Side-Chain Swaps in a Nanobody Against 8-oxo-dGTP Diphosphatase

The target is an 8-oxo-dGTP diphosphatase from a Gammaproteobacteria bacterium, and the binder is a nanobody (VHH). Every structure and every verdict on binding here is computed, not measured.

Target sequence: MQVVAGILQDADARYLITDRANAKSMQDFWEFPGGKLMQGESTADALSRELNEELGIRITAFEHFFSLEHDYPDIRVAIEFFLVGEWQGKPSGVEGQSLQWVSVDDLGESKLLPADQPLVEALRRR

Starting nanobody: QVQLVESGGGLVQPRGSLRLSCAASGFTSEILLISWYRQAPGKEREMVSTIHMYGDWKNYSDSVKGRFTISRDNAKNTVYLHMNSLKPEDTAVYYCNAYADGDYPWGQGTQVTVSS

In silico complex, binder last:
Amino acid sequence: MQVVAGILQDADARYLITDRANAKSMQDFWEFPGGKLMQGESTADALSRELNEELGIRITAFEHFFSLEHDYPDIRVAIEFFLVGEWQGKPSGVEGQSLQWVSVDDLGESKLLPADQPLVEALRRR
Amino acid sequence: QVQLVESGGGLVQPRGSLRLSCAASGFTSEILLISWYRQAPGKEREMVSTIHMYGDWKNYSDSVKGRFTISRDNAKNTVYLHMNSLKPEDTAVYYCNAYADGDYPWGQGTQVTVSS
Repeated sequence: MQVVAGILQDADARYLITDRANAKSMQDFWEFPGGKLMQGESTADALSRELNEELGIRITAFEHFFSLEHDYPDIRVAIEFFLVGEWQGKPSGVEGQSLQWVSVDDLGESKLLPADQPLVEALRRR
Repeated sequence: QVQLVESGGGLVQPRGSLRLSCAASGFTSEILLISWYRQAPGKEREMVSTIHMYGDWKNYSDSVKGRFTISRDNAKNTVYLHMNSLKPEDTAVYYCNAYADGDYPWGQGTQVTVSS
């Protein structure tokens, strides 16, 4: 099973994180927006779909940046993080979630999900 | 589904040591990360340490750096938190949390009490 997440950066070098208003667990945490791939869905299609559903945007340029993954003989488990360089529309909390634009220096003070911790370290080294 | 059980908590004197265990069971092949969190009375749950199950990456909160060490034994599906130089401020319920295939199950917690 794979999960994709988008890393949007604004003109002030801030990153978009969202709260987990509709999540089943970890509701007091923040995250980079994204979700699970559907059956037969490419990572690109999943990223585009999830960011449209959650933020109301249409992404037009993105590239792979970072992964957490492990391959077993019959299953791959992964989170794939993509830098989203271009999009159309203004991000909004389409699903009722809150949005926050946070500098890389302040991401460490954000209550991010455990899976985002190695990502933040990678973002700081950019 | 993944289940997590913490153990090893107890009462300890200041500057003492404890080793906590987080034993995972069920669909453990889905686990990529395990984290320790703690919650002191009247406070919000806070991150203590996180470990990648299949790489070299580890992280520690500033409050425990240099005193606590996280390690893993994948053959036992177990993560350890080695706590040294314990202070009364480390008194809390310690929980483990796993990232497993898009979900974040919690354990039930183990109490650590550092006498003042």

Residues are numbered sequentially along each chain, not by an antibody scheme. The starting design lies across strands, a helix and loops of the target. On the strands, the nanobody's Leu32 rests against target Leu68, Glu69, His70 and Val77, its Ser29 and Tyr54 hydrogen-bond to target Tyr72, and its Tyr99 reaches target Ile79. Along the helix, the nanobody's Thr50 hydrogen-bonds to target Gln117, while its Trp57 covers Gln117 and Pro118 and hydrogen-bonds to Glu121. The target's loop residue Met26 is met by the nanobody's Asn97, Tyr104 and Trp106.

Each variant is built on the best design so far, called the current lead, and compared with it. All swaps are in the nanobody.

1. Leu32Phe changes the CDR1 leucine that lies against target Leu68, Glu69, His70 and Val77. Computed binding goes down sharply, and the starting design remains the current lead. The variant has no reliable placement on the target, so its contacts cannot be read. Phenylalanine is also hydrophobic, but its larger, rigid ring probably does not fit where the branched leucine meets the strands.

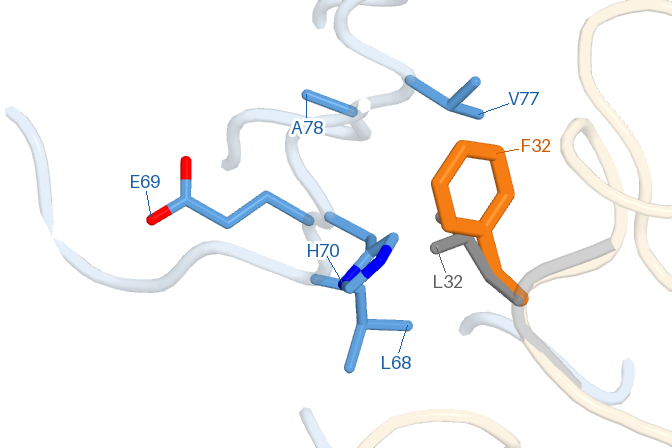
Leu32Phe overlaid on the earlier pose near target Leu68, Glu69, His70 and Val77, with the old side chain gray, the new one orange and target residues blue. Here and below, any dashes link polar atoms that lie close in one sampled model; only those that persist from model to model count as bonds in the text.

2. Glu30Gly/Asp103Glu alters a CDR1 glutamate that grazes target Val77 and a CDR3 aspartate with no consistent partner. Computed binding goes up, and the variant becomes the current lead. Glu103 forms a salt bridge with target Lys36, and Gly30 brushes target Tyr72. Meanwhile, the nanobody's Ser29 loses its hold on Tyr72, and its Tyr99 leaves target Ala115. The longer acid may help by reaching the lysine, or glycine may let CDR1 settle differently; this variant cannot separate the two.

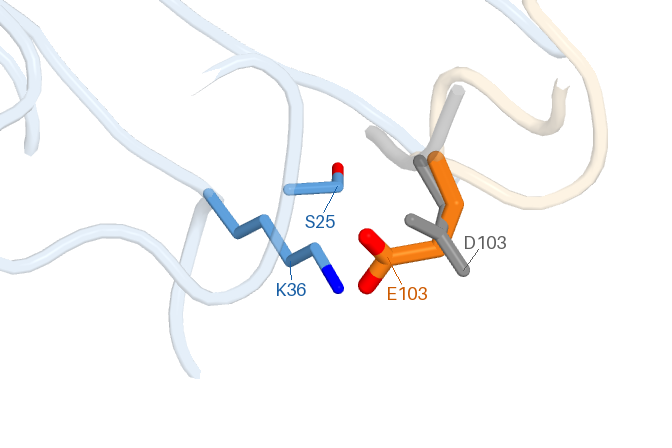
Asp103Glu beside target Ser25 and Lys36.

3. Leu33Tyr/Tyr104Thr replaces a CDR1 leucine touching target Ala115 and a CDR3 tyrosine spanning target Met26, Leu113, Pro114 and Ala115. The result is a large fall in computed binding, so neither swap is kept. No dependable complex emerges. Threonine is likely too short to cover that nonpolar patch, and tyrosine at 33 may crowd the helix, but either swap could be responsible.

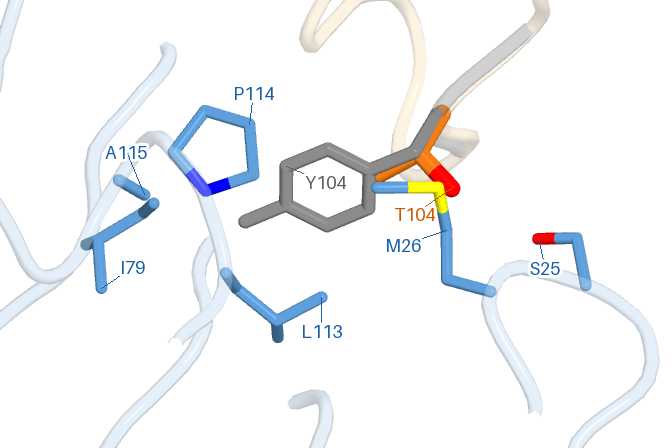
Tyr104Thr overlaid on the earlier pose near target Met26, Leu113, Pro114 and Ala115.

4. Asn59Arg lengthens a CDR2 side chain that only skims target Gln117. Computed binding goes down, and the current lead keeps its asparagine. Arg59 lies against Gln117 and forms a salt bridge with target Glu121, while the nanobody's Met47 loses its contact with Gln117. The new charge pair may be too exposed to water to repay the disturbed packing. An added salt bridge does not guarantee a better design.

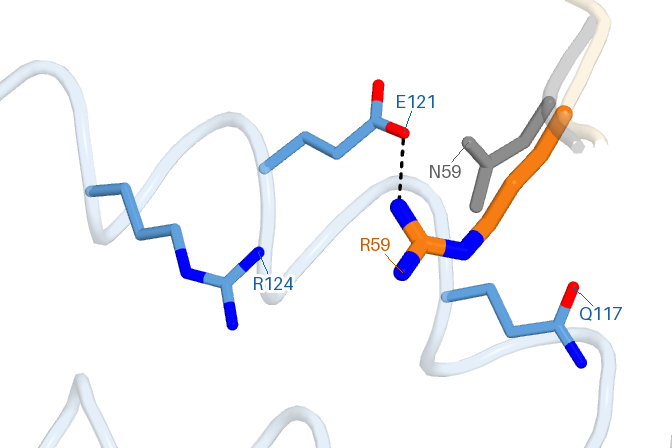
Asn59Arg beside target Gln117, Glu121 and Arg124.

5. Leu32His/Tyr99Phe changes the leucine resting on target Leu68, Glu69 and Val77, along with a CDR3 tyrosine that touches target Ile79. Computed binding drops steeply, and both swaps are discarded. The binding mode becomes uncertain. Histidine puts a polar ring where phenylalanine already fared badly, making position 32 a likely cause, though the loss of the hydroxyl at 99 may also matter.

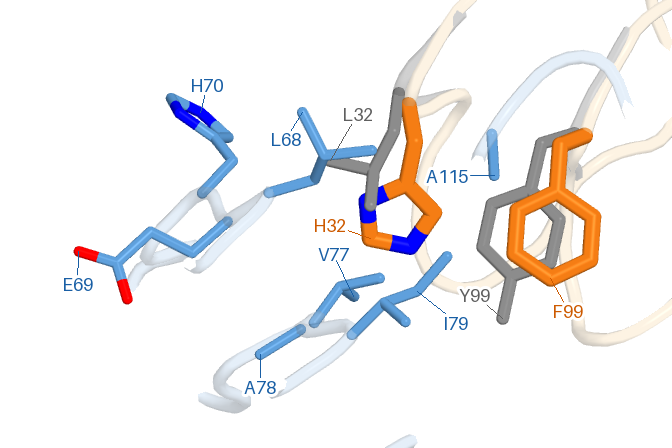
Leu32His/Tyr99Phe overlaid on the earlier pose near target Leu68, Glu69, Val77 and Ile79.

6. Ser35Asn/Tyr104Gln swaps a small CDR1 residue next to target Pro114 and the tyrosine covering target Met26, Leu113, Pro114 and Ala115. The current lead stands, as computed binding goes down by a wide margin. The variant cannot be positioned with confidence. Glutamine offers a flexible polar chain in place of a broad ring, and asparagine may be too bulky beside the proline; their effects are not separable.

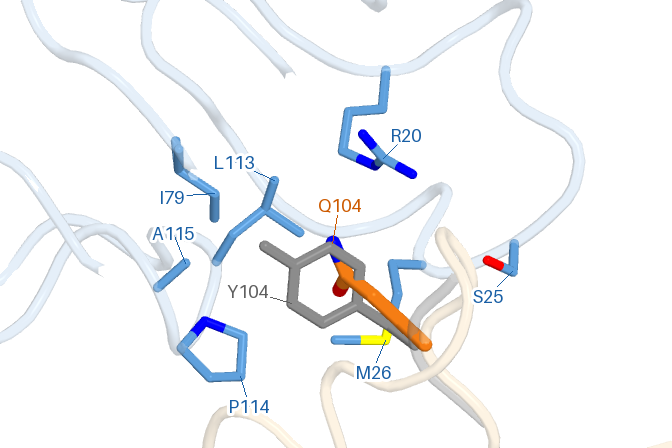
Tyr104Gln overlaid on the earlier pose near target Met26, Leu113, Pro114 and Ala115.

7. Leu32Gly/Asn59Ile removes the side chain that meets target Leu68, Glu69 and Val77, and makes the light contact with target Gln117 hydrophobic. Computed binding is far lower, and the pair is dropped. There is no trustworthy pose to inspect. Glycine would leave a gap against the strands, which fits a need for leucine's particular shape, although isoleucine beside the polar glutamine could share the blame.

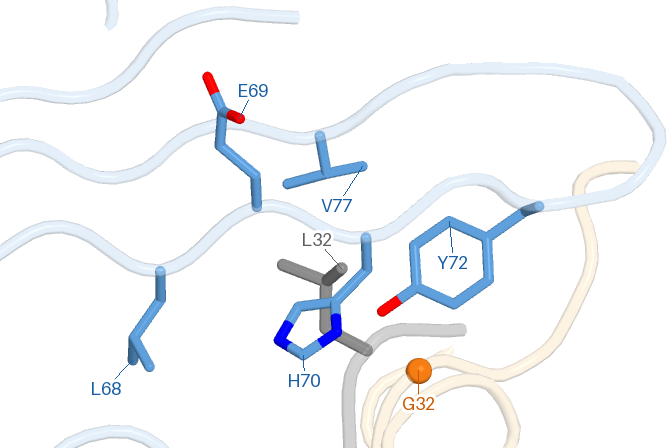
Leu32Gly beside target Leu68, Glu69, His70, Tyr72 and Val77.

8. Tyr99Leu/Tyr104Phe changes two CDR3 tyrosines, the first touching target Ile79 and the second target Met26, Leu113, Pro114 and Ala115. Down goes computed binding, and heavily, leaving the current lead unchanged. The complex is poorly defined. Both replacements are hydrophobic, so nonpolar character alone seems insufficient. The ring at 99 or either hydroxyl could be what is missed.

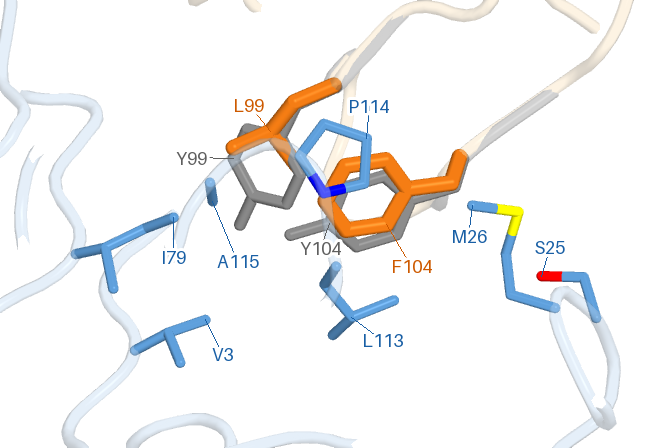
Tyr99Leu/Tyr104Phe overlaid on the earlier pose near target Met26, Ile79, Leu113 and Pro114.

9. Asn97Lys/Tyr99Ser alters CDR3 residues that lie against target Met26 and Ile79, respectively. Computed binding goes down a long way, and neither swap is carried forward. No convincing arrangement of the two proteins is found. Lysine would bring a charge to a nonpolar methionine, and serine would probably fall short of the isoleucine, so either could undermine the fit.

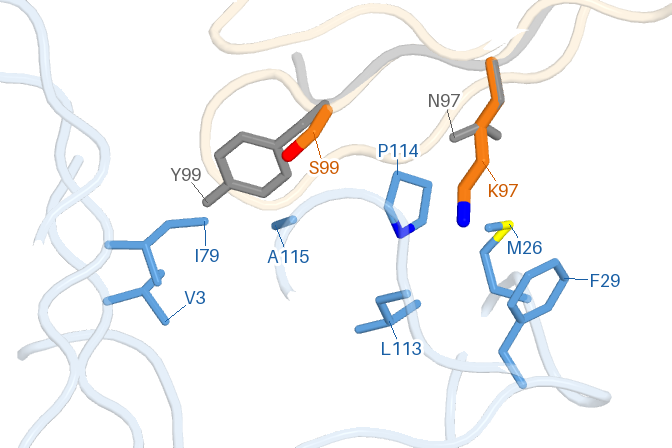
Asn97Lys/Tyr99Ser overlaid on the earlier pose near target Met26, Phe29 and Ile79.

10. Leu32Phe/Trp57Asn changes the leucine on target Leu68, Glu69 and Val77, plus the CDR2 tryptophan that covers target Gln117 and Pro118 and hydrogen-bonds to Glu121. Computed binding falls far below that of the current lead, which is retained. The variant's position is unresolved. Leu32Phe alone caused a large drop in the starting design, so this says little about Trp57, even though asparagine would cover much less of the helix.

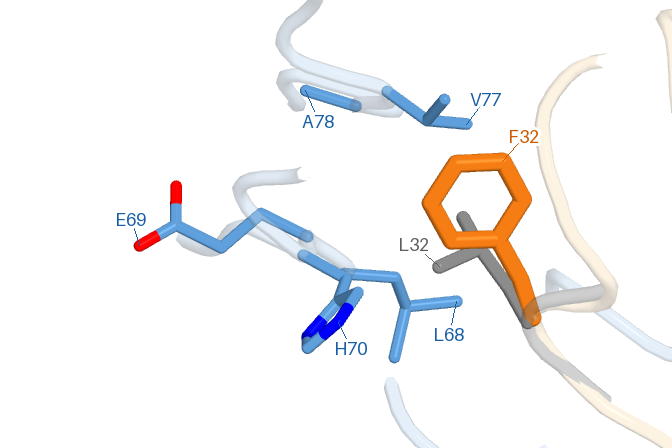
Leu32Phe overlaid on the earlier pose near target Leu68, Glu69, His70 and Val77.

11. Gly30Gln restores a side chain at the CDR1 position that brushes target Tyr72. Computed binding goes down greatly, so glycine stays. The model no longer settles on a credible complex. Glycine may permit a loop shape that glutamine disfavors, but simple crowding is a weak explanation, because the starting design accommodates the similarly sized glutamate. The contacts do not account for so large a loss.

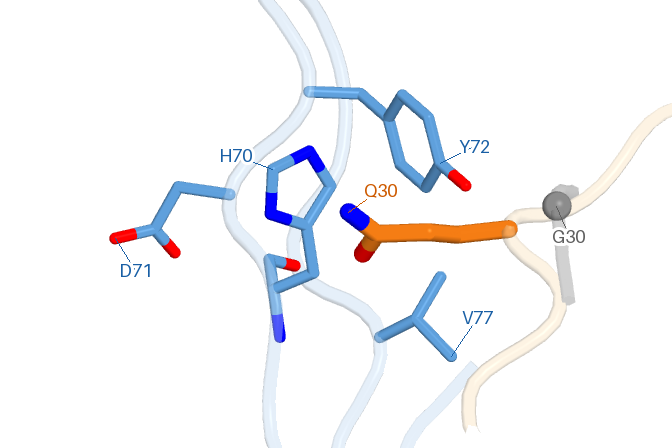
Gly30Gln overlaid on the earlier pose near target His70, Asp71, Tyr72 and Val77.

12. His52Leu replaces a CDR2 histidine in marginal contact with target Leu68 and Glu69. Computed binding goes up markedly, and this variant takes over as the current lead. Leu52 now nestles against target Leu68, and the nanobody's Leu33 gains a contact with target Pro114. With only one swap, the credit is clear. The likely reason is that an aliphatic side chain matches the target's leucine better than a polar ring does, and shields it from water.

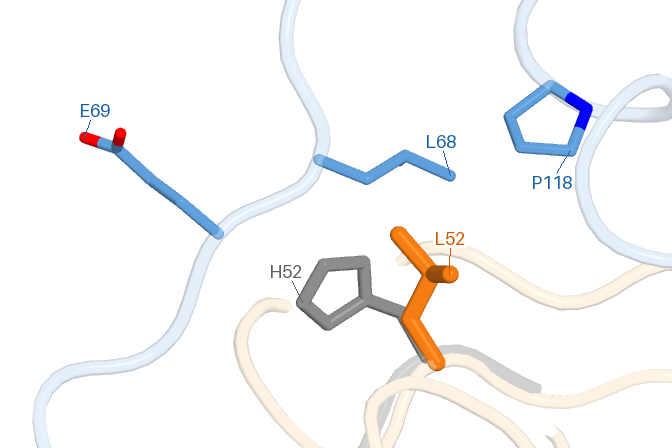
His52Leu beside target Leu68, Glu69 and Pro118.

13. Phe27Asn/Tyr104Asp changes a CDR1 phenylalanine with no lasting target contact and the tyrosine lying on target Met26, Leu113 and Pro114. A large loss of computed binding follows, and the variant is set aside. Its placement is too uncertain to interpret. Aspartate would put a short, charged group on a nonpolar patch, while removing Phe27 might loosen CDR1 from within.

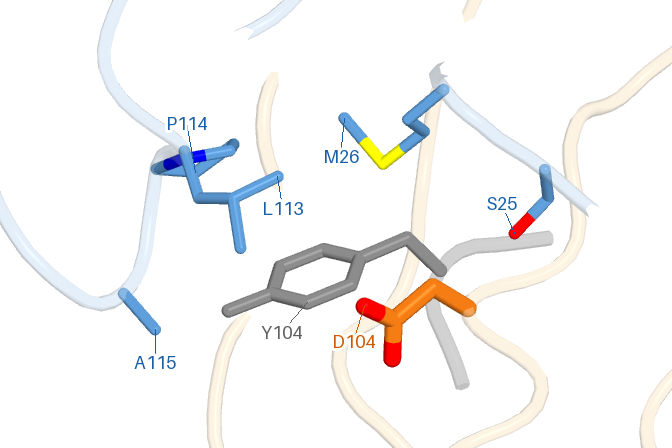
Tyr104Asp beside target Ser25, Met26, Leu113, Pro114 and Ala115.

14. Leu33Tyr/Tyr104Trp enlarges the leucine touching target Pro114 and Ala115 and the tyrosine touching target Met26, Leu113 and Pro114. Computed binding goes down severely, and the current lead holds. No well-defined complex results. Two larger side chains may overfill the space around Pro114. Leu33Tyr also appears in variant 3, so it could explain both losses without any help from position 104.

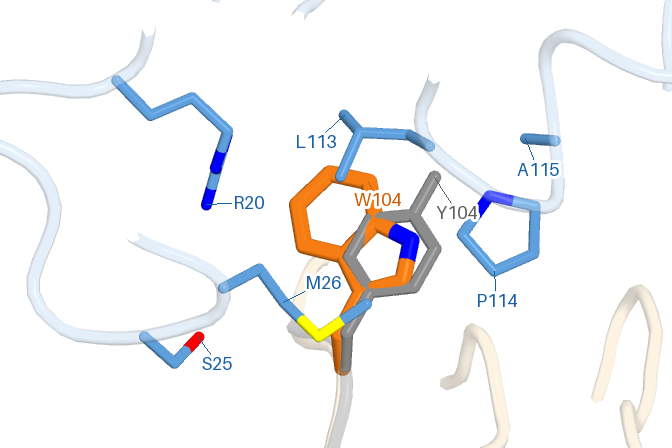
Tyr104Trp overlaid on the earlier pose near target Met26, Leu113, Pro114 and Ala115.

15. Gly55Ser/Lys58Ile changes two CDR2 residues, neither in regular contact with the target. Computed binding goes up, and both swaps enter the current lead. The new residues also stay clear of the target, so contacts do not explain the gain. Serine is less flexible than glycine and isoleucine favors extended backbone, so one or both may steady the segment carrying the nanobody's Tyr54 and Trp57.

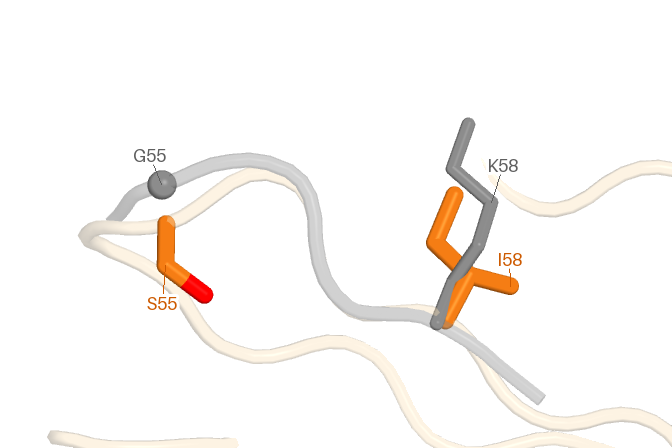
Gly55Ser/Lys58Ile, with no target residue close enough to be drawn.

16. Glu103Asp shortens the CDR3 acid that forms a salt bridge with target Lys36. Computed binding holds about level, and the current lead keeps glutamate. Asp103 gives up the bridge and only grazes target Ser25. The bridge therefore seems to add little in this design. That hints that Glu30Gly mattered more in variant 2, although other positions have changed since then.

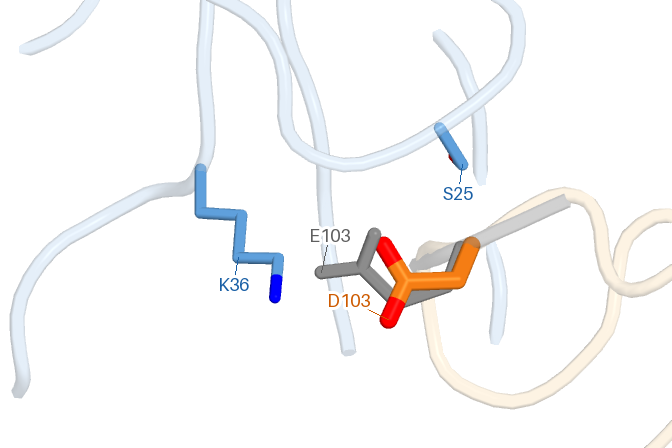
Glu103Asp beside target Ser25 and Lys36.

17. Thr50Asn/Trp57Thr swaps the CDR2 threonine that touches and hydrogen-bonds to target Gln117, and the tryptophan that covers target Gln117 and Pro118 and hydrogen-bonds to Glu121. Computed binding goes down substantially, and neither swap is adopted. The nanobody has no reliable position on the target. Threonine probably cannot replace the indole's broad surface or its reach, and asparagine may misalign the bond to Gln117, but neither is tested alone.

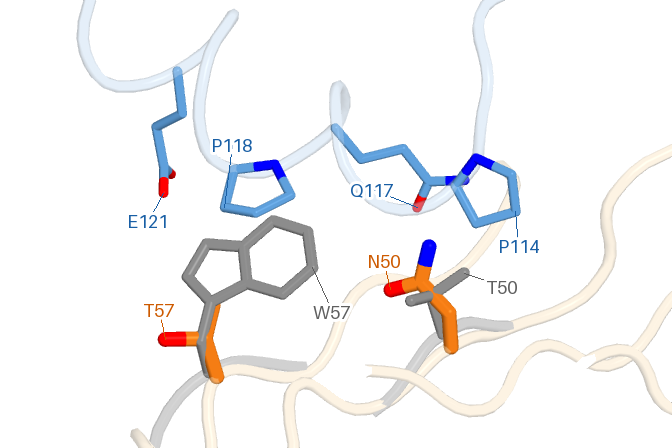
Thr50Asn/Trp57Thr overlaid on the earlier pose near target Pro114, Gln117, Pro118 and Glu121.

The best design overall is variant 15, which carries Glu30Gly/His52Leu/Gly55Ser/Lys58Ile/Asp103Glu. Its computed binding is far above that of the starting design, and its interface is predicted with confidence.

Final nanobody: QVQLVESGGGLVQPRGSLRLSCAASGFTSGILLISWYRQAPGKEREMVSTILMYSDWINYSDSVKGRFTISRDNAKNTVYLHMNSLKPEDTAVYYCNAYADGEYPWGQGTQVTVSS

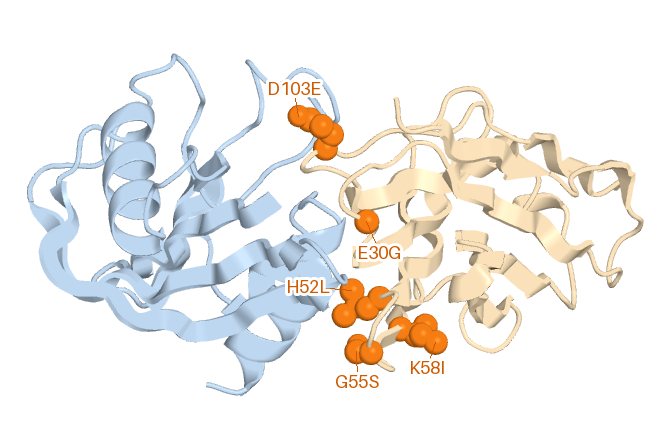
The whole final complex, with the target pale blue, the nanobody pale orange and the side chains that differ from the start as orange spheres.

On the target's strands, the predictions favor leucine-sized aliphatic side chains. The clearest evidence is for the nanobody's Leu32, against target Leu68, Glu69, Val77 and Ile79, and its Leu52, against target Leu68 and Pro118. Nearby, target Tyr72 hydrogen-bonds with the nanobody's Tyr54 and the backbone of its Ile31.

Elsewhere, the favored design places aromatic rings on nonpolar surface: Tyr104 on target Met26, Leu113 and Pro114, Tyr99 on target Ile79, and Trp57 on target Gln117 and Pro118, with a hydrogen bond to Glu121. The nanobody's Leu33 and Ser35 fit beside target Pro114, and its Asn97 meets target Met26. Its compact polar residues Thr50 and Asn59 hydrogen-bond to target Gln117. Of these positions, all but 59 were changed only in pairs, so their individual needs are less certain.

The predictions also favor glycine at nanobody position 30 and the Ser55/Ile58 pair, while either acid serves at 103. They argue against a ring at 32, glutamine at 30 and arginine at 59, and more tentatively against enlarging Leu33 or replacing the aromatics at 57, 99 and 104. On this target, close nonpolar fit is predicted to count for more than added salt bridges.